Edits to an antibody Fv against a bacterial 3-hydroxyacyl-CoA dehydrogenase family protein

Target sequence: IPVRKEKAGYVLDSLLVPLLNAAADLAAGGYAEPEDVDKVWRIATGAPMGPFQIYDIIRLNTPYNILSHGDEHAQSLAAWLKENYIDKGRLGIASGEGFYSYKPSAD

Starting Fv, numbered sequentially along each chain: VH: EVQLQQSGTVLARPGASVKMSCEASGYTFTGHSIHWLKKRPGQGLEWIGTIEPYDGDTSYNQRFKGKAKLTAVTSTSTAYMELSSLTNEDSAVYYCTRATLIVSWFEFIDYWGQGTTLTVSS VL: DIQMTQTTSSLSASLGDRVTISCRASQDIEHQLTWYQQKPDGTVKLLIYYSVIRASGVPSRFSGSGSGTDYSLTISNLEQEDVANYFCQQNYDLPWTFGGGTKLEIK

All structures and binding effects described here are computed predictions, not experimental measurements.

The first step was light V52A, after which the complex was predicted to be far less stable. This CDR-L2 valine had rested against target I93 and Y102, and with alanine the Fv could no longer be placed reliably. Removing the valine's methyl groups probably took away a hydrophobic support. The starting design remained the parent sequence.

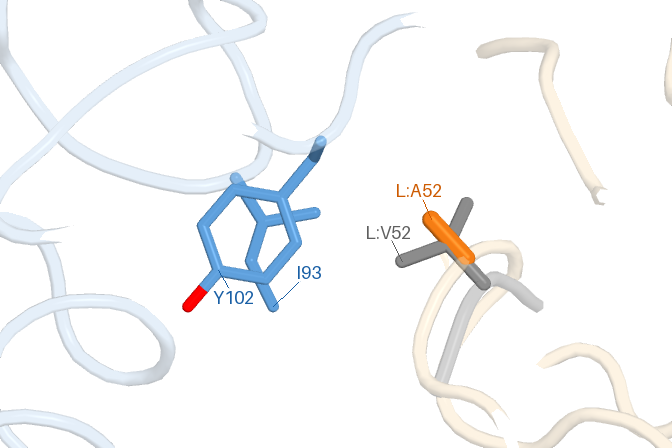
Light V52A beside target I93 and Y102, with the old side chain in gray, the new one in orange and target residues in blue. In every panel, a dashed line is a polar contact in that particular model; some don't hold up in repeat predictions, and the text doesn't count them.

Taken on its own, light Y50L appeared binding-neutral in the prediction. Leucine covered the same target isoleucines as this CDR-L2 tyrosine, I57 and I93, although heavy F106 and light I53 both lost touch with I57. An aliphatic side chain evidently could stand in for the ring. The edit was not kept.

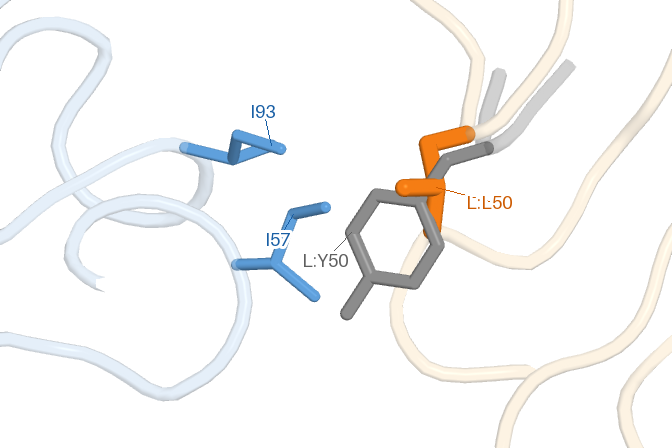
Light Y50L with target I57 and I93.

For light Y92I/L94E, the predicted effect on binding was essentially nil. Neither CDR-L3 position had held a steady contact, and isoleucine at 92 still had none. The glutamate lay against target P2 and formed a salt bridge with target R4, but an exposed ion pair may barely repay the cost of shedding water. The parent sequence stood.

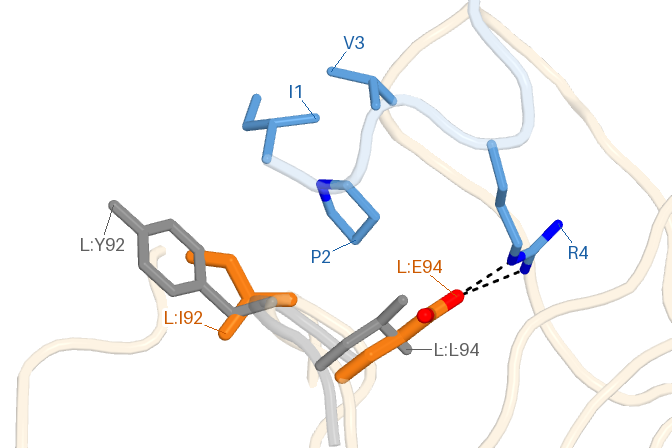
Light Y92I/L94E with target I1, P2, V3 and R4.

Variant light I53V behaved in the model as the parent sequence's equal. The CDR-L2 isoleucine had touched target I57 and I93, whereas the shorter valine met target M49. One hydrophobic contact seems to have made up for the others, and the edit was dropped.

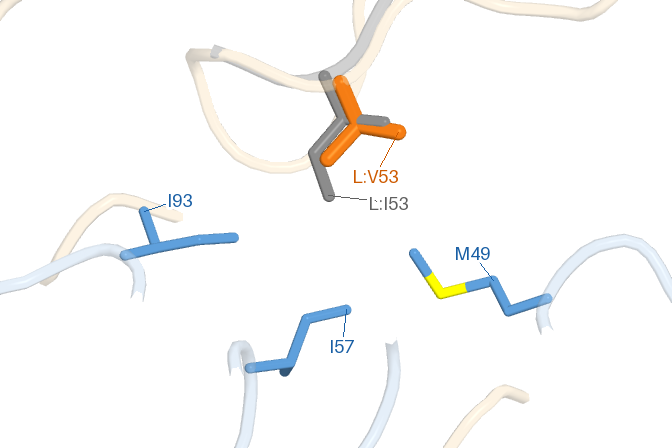
Light I53V with target M49, I57 and I93.

Following light Y92W/D93Y, the computed complex was about as stable as before. Both CDR-L3 positions had been free of the target. Tryptophan now reached target P2, the new tyrosine found no lasting partner, and light H31 lost target A94. The added aromatic surface brought no net gain and was not retained.

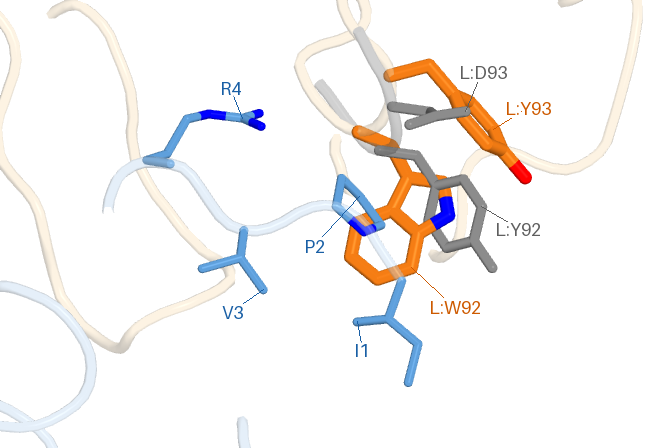
Light Y92W/D93Y with target I1, P2, V3 and R4.

By itself, light I53T was predicted to disfavor binding. Like valine, threonine exchanged target I57 and I93 for M49. Heavy F108 also gained target P48, and light Y49 hydrogen-bonded to that proline's backbone, yet these did not compensate. Since the similarly shaped valine was tolerated, the likely fault was a hydroxyl in greasy surroundings. Isoleucine stayed.

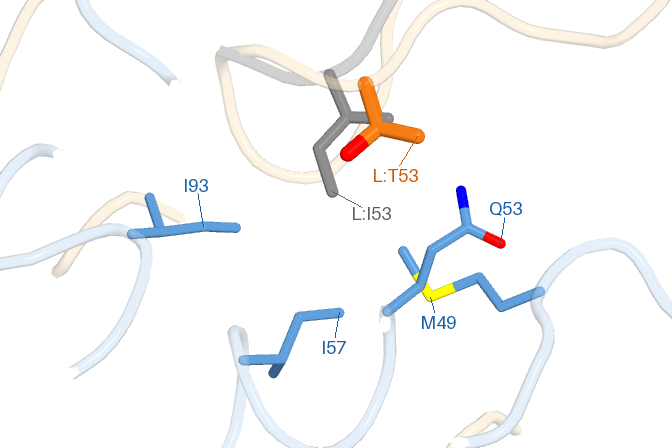
Light I53T with target M49, Q53, I57 and I93.

The prediction for light E30D/L94Y was favorable. In CDR-L1 the glutamate had lacked a steady partner, but the shorter aspartate formed a salt bridge with target R59. Tyrosine at the previously unengaged position 94 only grazed target K5. The salt bridge was the more plausible contributor, though the edits were not tested separately. This variant became the parent sequence.

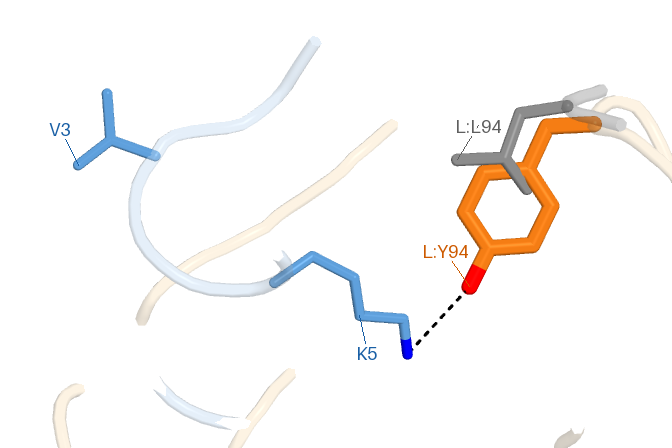
Light L94Y with target V3 and K5.

The variant combining heavy L101V with light D30P was modelled as a severely compromised binder. The CDR-H3 leucine had leaned on L12 in a target helix, and the aspartate had paired with target R59. Afterwards no dependable binding arrangement emerged. Valine has less reach, while proline removes the charge and constrains the backbone, so either could have been responsible. Both were discarded.

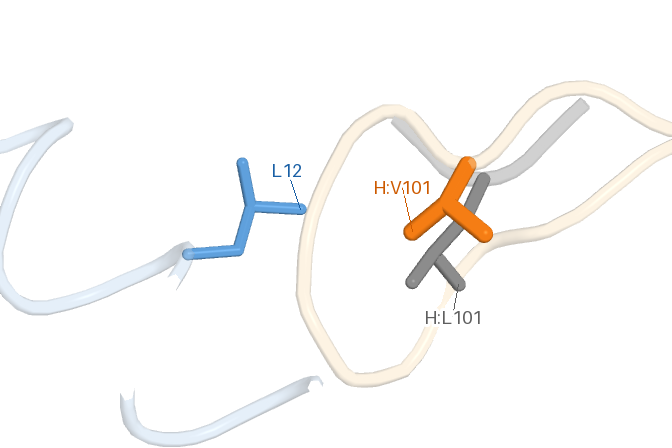
Heavy L101V with target L12.

After heavy F106P, the predicted complex was much less stable. The CDR-H3 phenylalanine had touched target I57, and the proline variant had no trustworthy docked position. That contact had disappeared harmlessly with light Y50L, which suggests that proline mainly disturbed the loop's conformation. The parent sequence was unchanged.

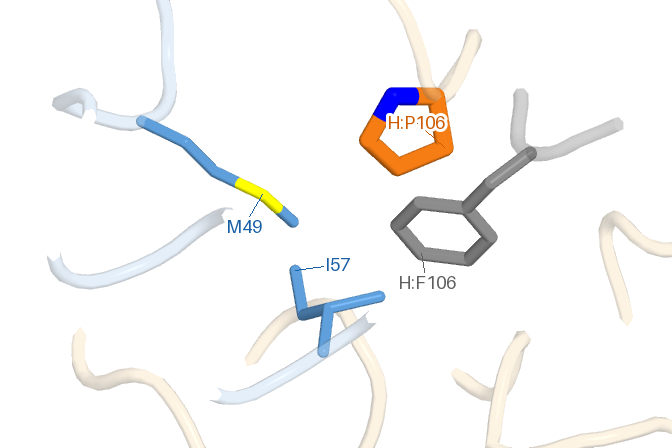
Heavy F106P with target M49 and I57.

Taken together, heavy F106D and light Y50P appeared to weaken predicted binding. Aspartate only brushed target I57, where phenylalanine had packed, while proline kept the tyrosine's contacts with target I57 and I93. Heavy W105 lost target I57 and I58, although heavy I102 gained I57 and light I53 gained target M49 and Y102. A charge beside this hydrophobic patch or a reshaped CDR-L2 could explain the decline, and neither edit was kept.

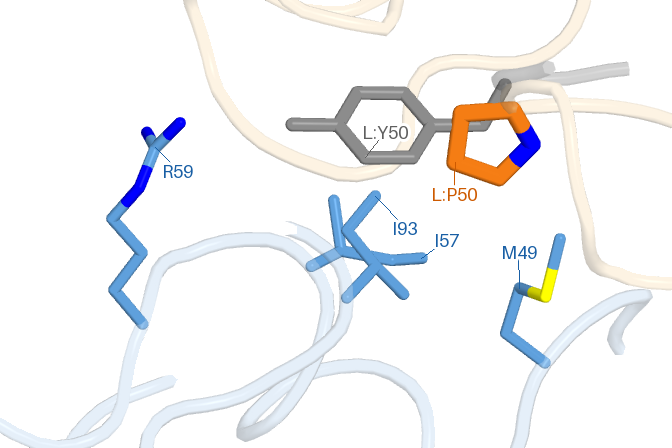
Light Y50P with target M49, I57, R59 and I93.

For heavy I102P, the prediction was strongly unfavorable. This CDR-H3 isoleucine had been seated against target M49, and with proline the model could not settle on a complex. Losing the branched side chain and restricting the backbone may both have mattered. Isoleucine was retained.

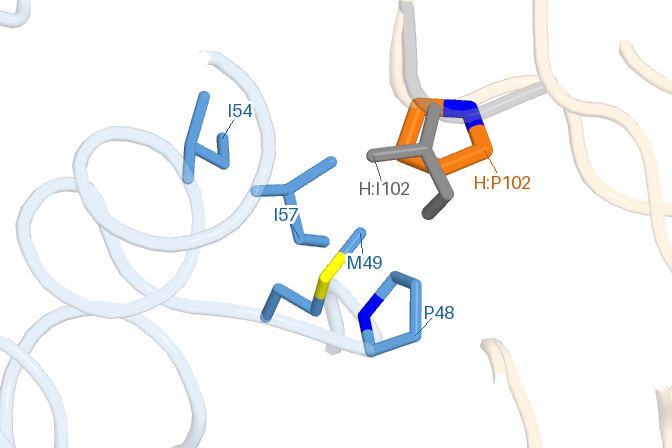
Heavy I102P with target P48, M49, I54 and I57.

The variant pairing heavy T50D with light Y94L behaved as an improved binder in the model. The CDR-H2 threonine had made no steady contact, whereas aspartate formed a salt bridge with target K5. Light 94, restored to leucine, traded its glancing touch of K5 for packing against target R4. Heavy L101 also reached R4, heavy S104 made a backbone-to-backbone hydrogen bond with it, and heavy W105 met target I1. The target's N-terminal segment thus seemed more firmly held, though the credit cannot be divided between the edits. Both entered the parent sequence.

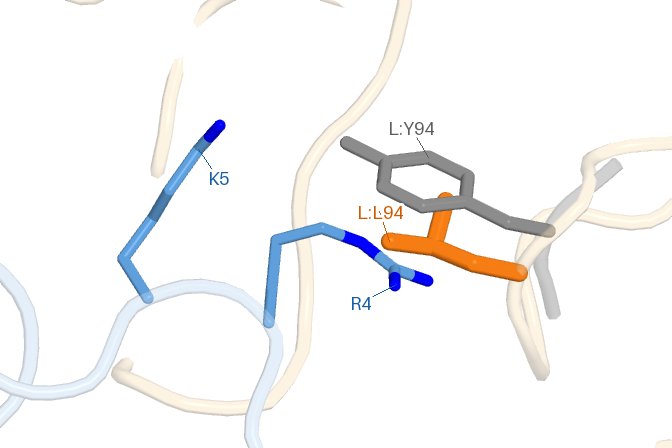
Light Y94L with target R4 and K5.

With heavy T100N, the complex was predicted to be about equally stable. In CDR-H3, asparagine sat more fully against target P48 than threonine had, and heavy F108 gained P48 too. Closer contact with this proline was apparently not enough, so threonine stayed.

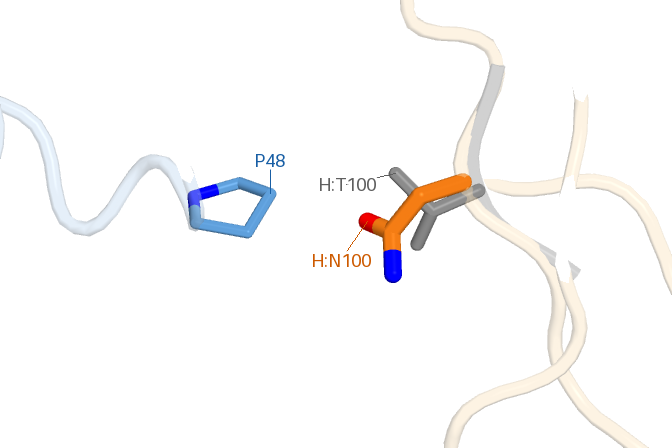
Heavy T100N with target P48.

As a pair, heavy E52D and light Y50H were predicted to disfavor binding. The CDR-H2 glutamate had lain along target K5 and formed a salt bridge with it. Aspartate lost both interactions, presumably for lack of reach, although heavy S33 picked up a hydrogen bond to K5. Histidine preserved the tyrosine's contacts with target I57 and I93, but its more polar ring may also have contributed to the loss. The pair was rejected.

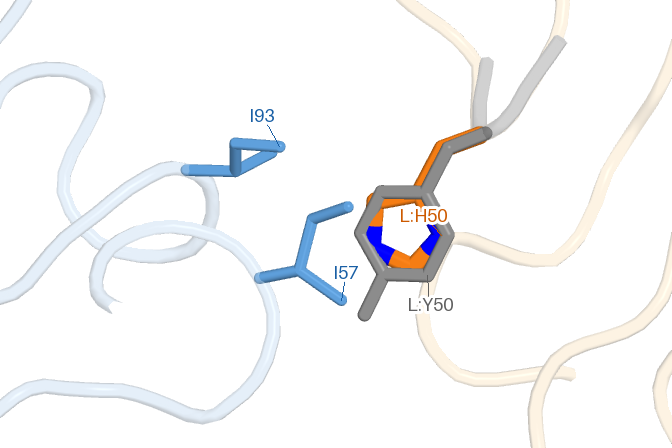
Light Y50H with target I57 and I93.

Light D93S had no appreciable computed effect. In this parent sequence the CDR-L3 aspartate touched target P2. Serine did not, and light Y92 let go of P2 as well, suggesting that these peripheral contacts were dispensable. The edit was not carried forward.

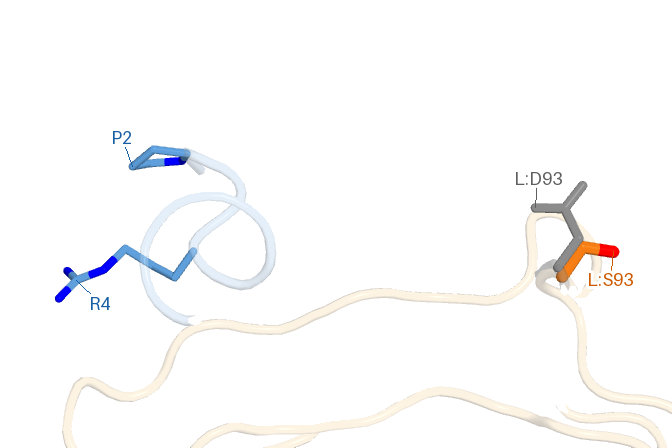
Light D93S with target P2 and R4.

Variant light Y49V was modelled as a better binder. This framework tyrosine, just before CDR-L2, had only skimmed target P48 and M49. Valine nestled against M49, heavy T100 closed on P48, and heavy F108 engaged both. Meanwhile heavy F106 lost target I57, heavy E107 lost target R4, and light Y92 lost target P2. Removing the bulky ring probably let the target loop settle closer to both chains. Valine joined the parent sequence.

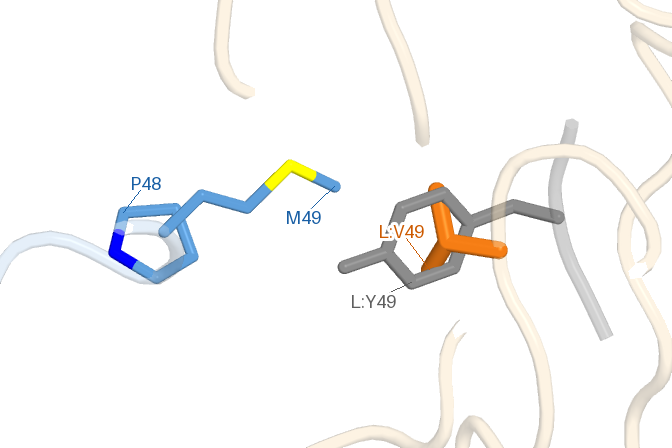
Light Y49V with target P48 and M49.

Following heavy V103H, the predicted complex was less stable. The CDR-H3 valine had sat against target L16, while histidine contacted target D13 and I58 instead. A larger, polar ring seemed a poor match for the space beside that helix, and valine was kept.

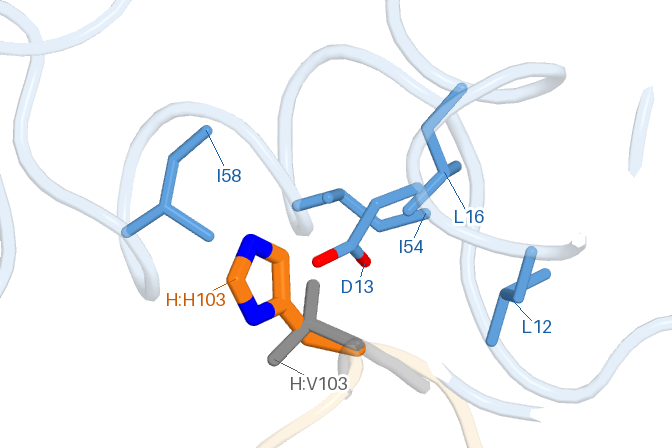
Heavy V103H with target L12, D13, L16, I54 and I58.

The best design overall carried heavy T50D and light E30D/Y49V, with light 94 back at its original leucine. It was predicted to bind far better than the starting Fv, through a confidently modelled interface.

Final sequence: VH: EVQLQQSGTVLARPGASVKMSCEASGYTFTGHSIHWLKKRPGQGLEWIGDIEPYDGDTSYNQRFKGKAKLTAVTSTSTAYMELSSLTNEDSAVYYCTRATLIVSWFEFIDYWGQGTTLTVSS VL: DIQMTQTTSSLSASLGDRVTISCRASQDIDHQLTWYQQKPDGTVKLLIVYSVIRASGVPSRFSGSGSGTDYSLTISNLEQEDVANYFCQQNYDLPWTFGGGTKLEIK

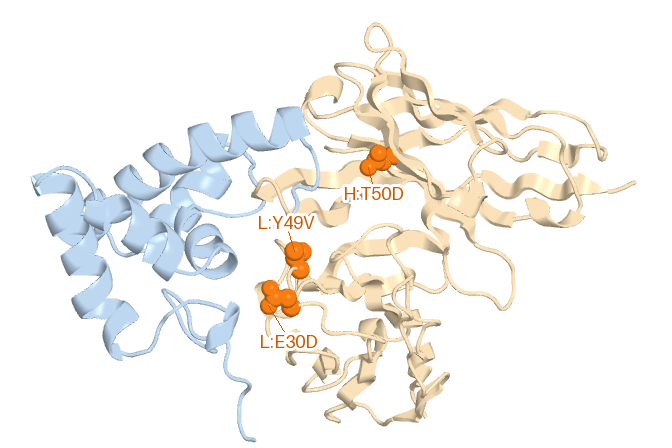
The final complex, with the target in pale blue, the Fv in pale orange and side chains that differ from the start as orange spheres.

For this target, the predictions favored a hydrophobic CDR-H3 fitted against the helices: heavy L101 on target L12, heavy I102 on M49 and I54, heavy V103 on L16, and heavy W105 on I57 and I58. Heavy S104 supplied hydrogen bonds to target D13 and the R4 backbone, though neither it nor W105 was varied. The light chain extended this nonpolar surface over target I57, I93 and Y102, with tyrosine or leucine at 50, valine at 52, and isoleucine or valine at 53. At light 49, a compact valine suited target M49 better than tyrosine did.

The favored designs also placed acids against the target's basic residues, with heavy D50, E52 and E107 around K5 and light D30 opposite R59. Length seemed to matter, aspartate pairing at light 30 and glutamate at heavy 52, although that evidence came from double edits. Contacts from CDR-L3 to target P2, or a salt bridge to R4, offered little. The predictions argued against proline at heavy 102 or 106, alanine at light 52, and polar replacements such as threonine at light 53 or histidine at heavy 103.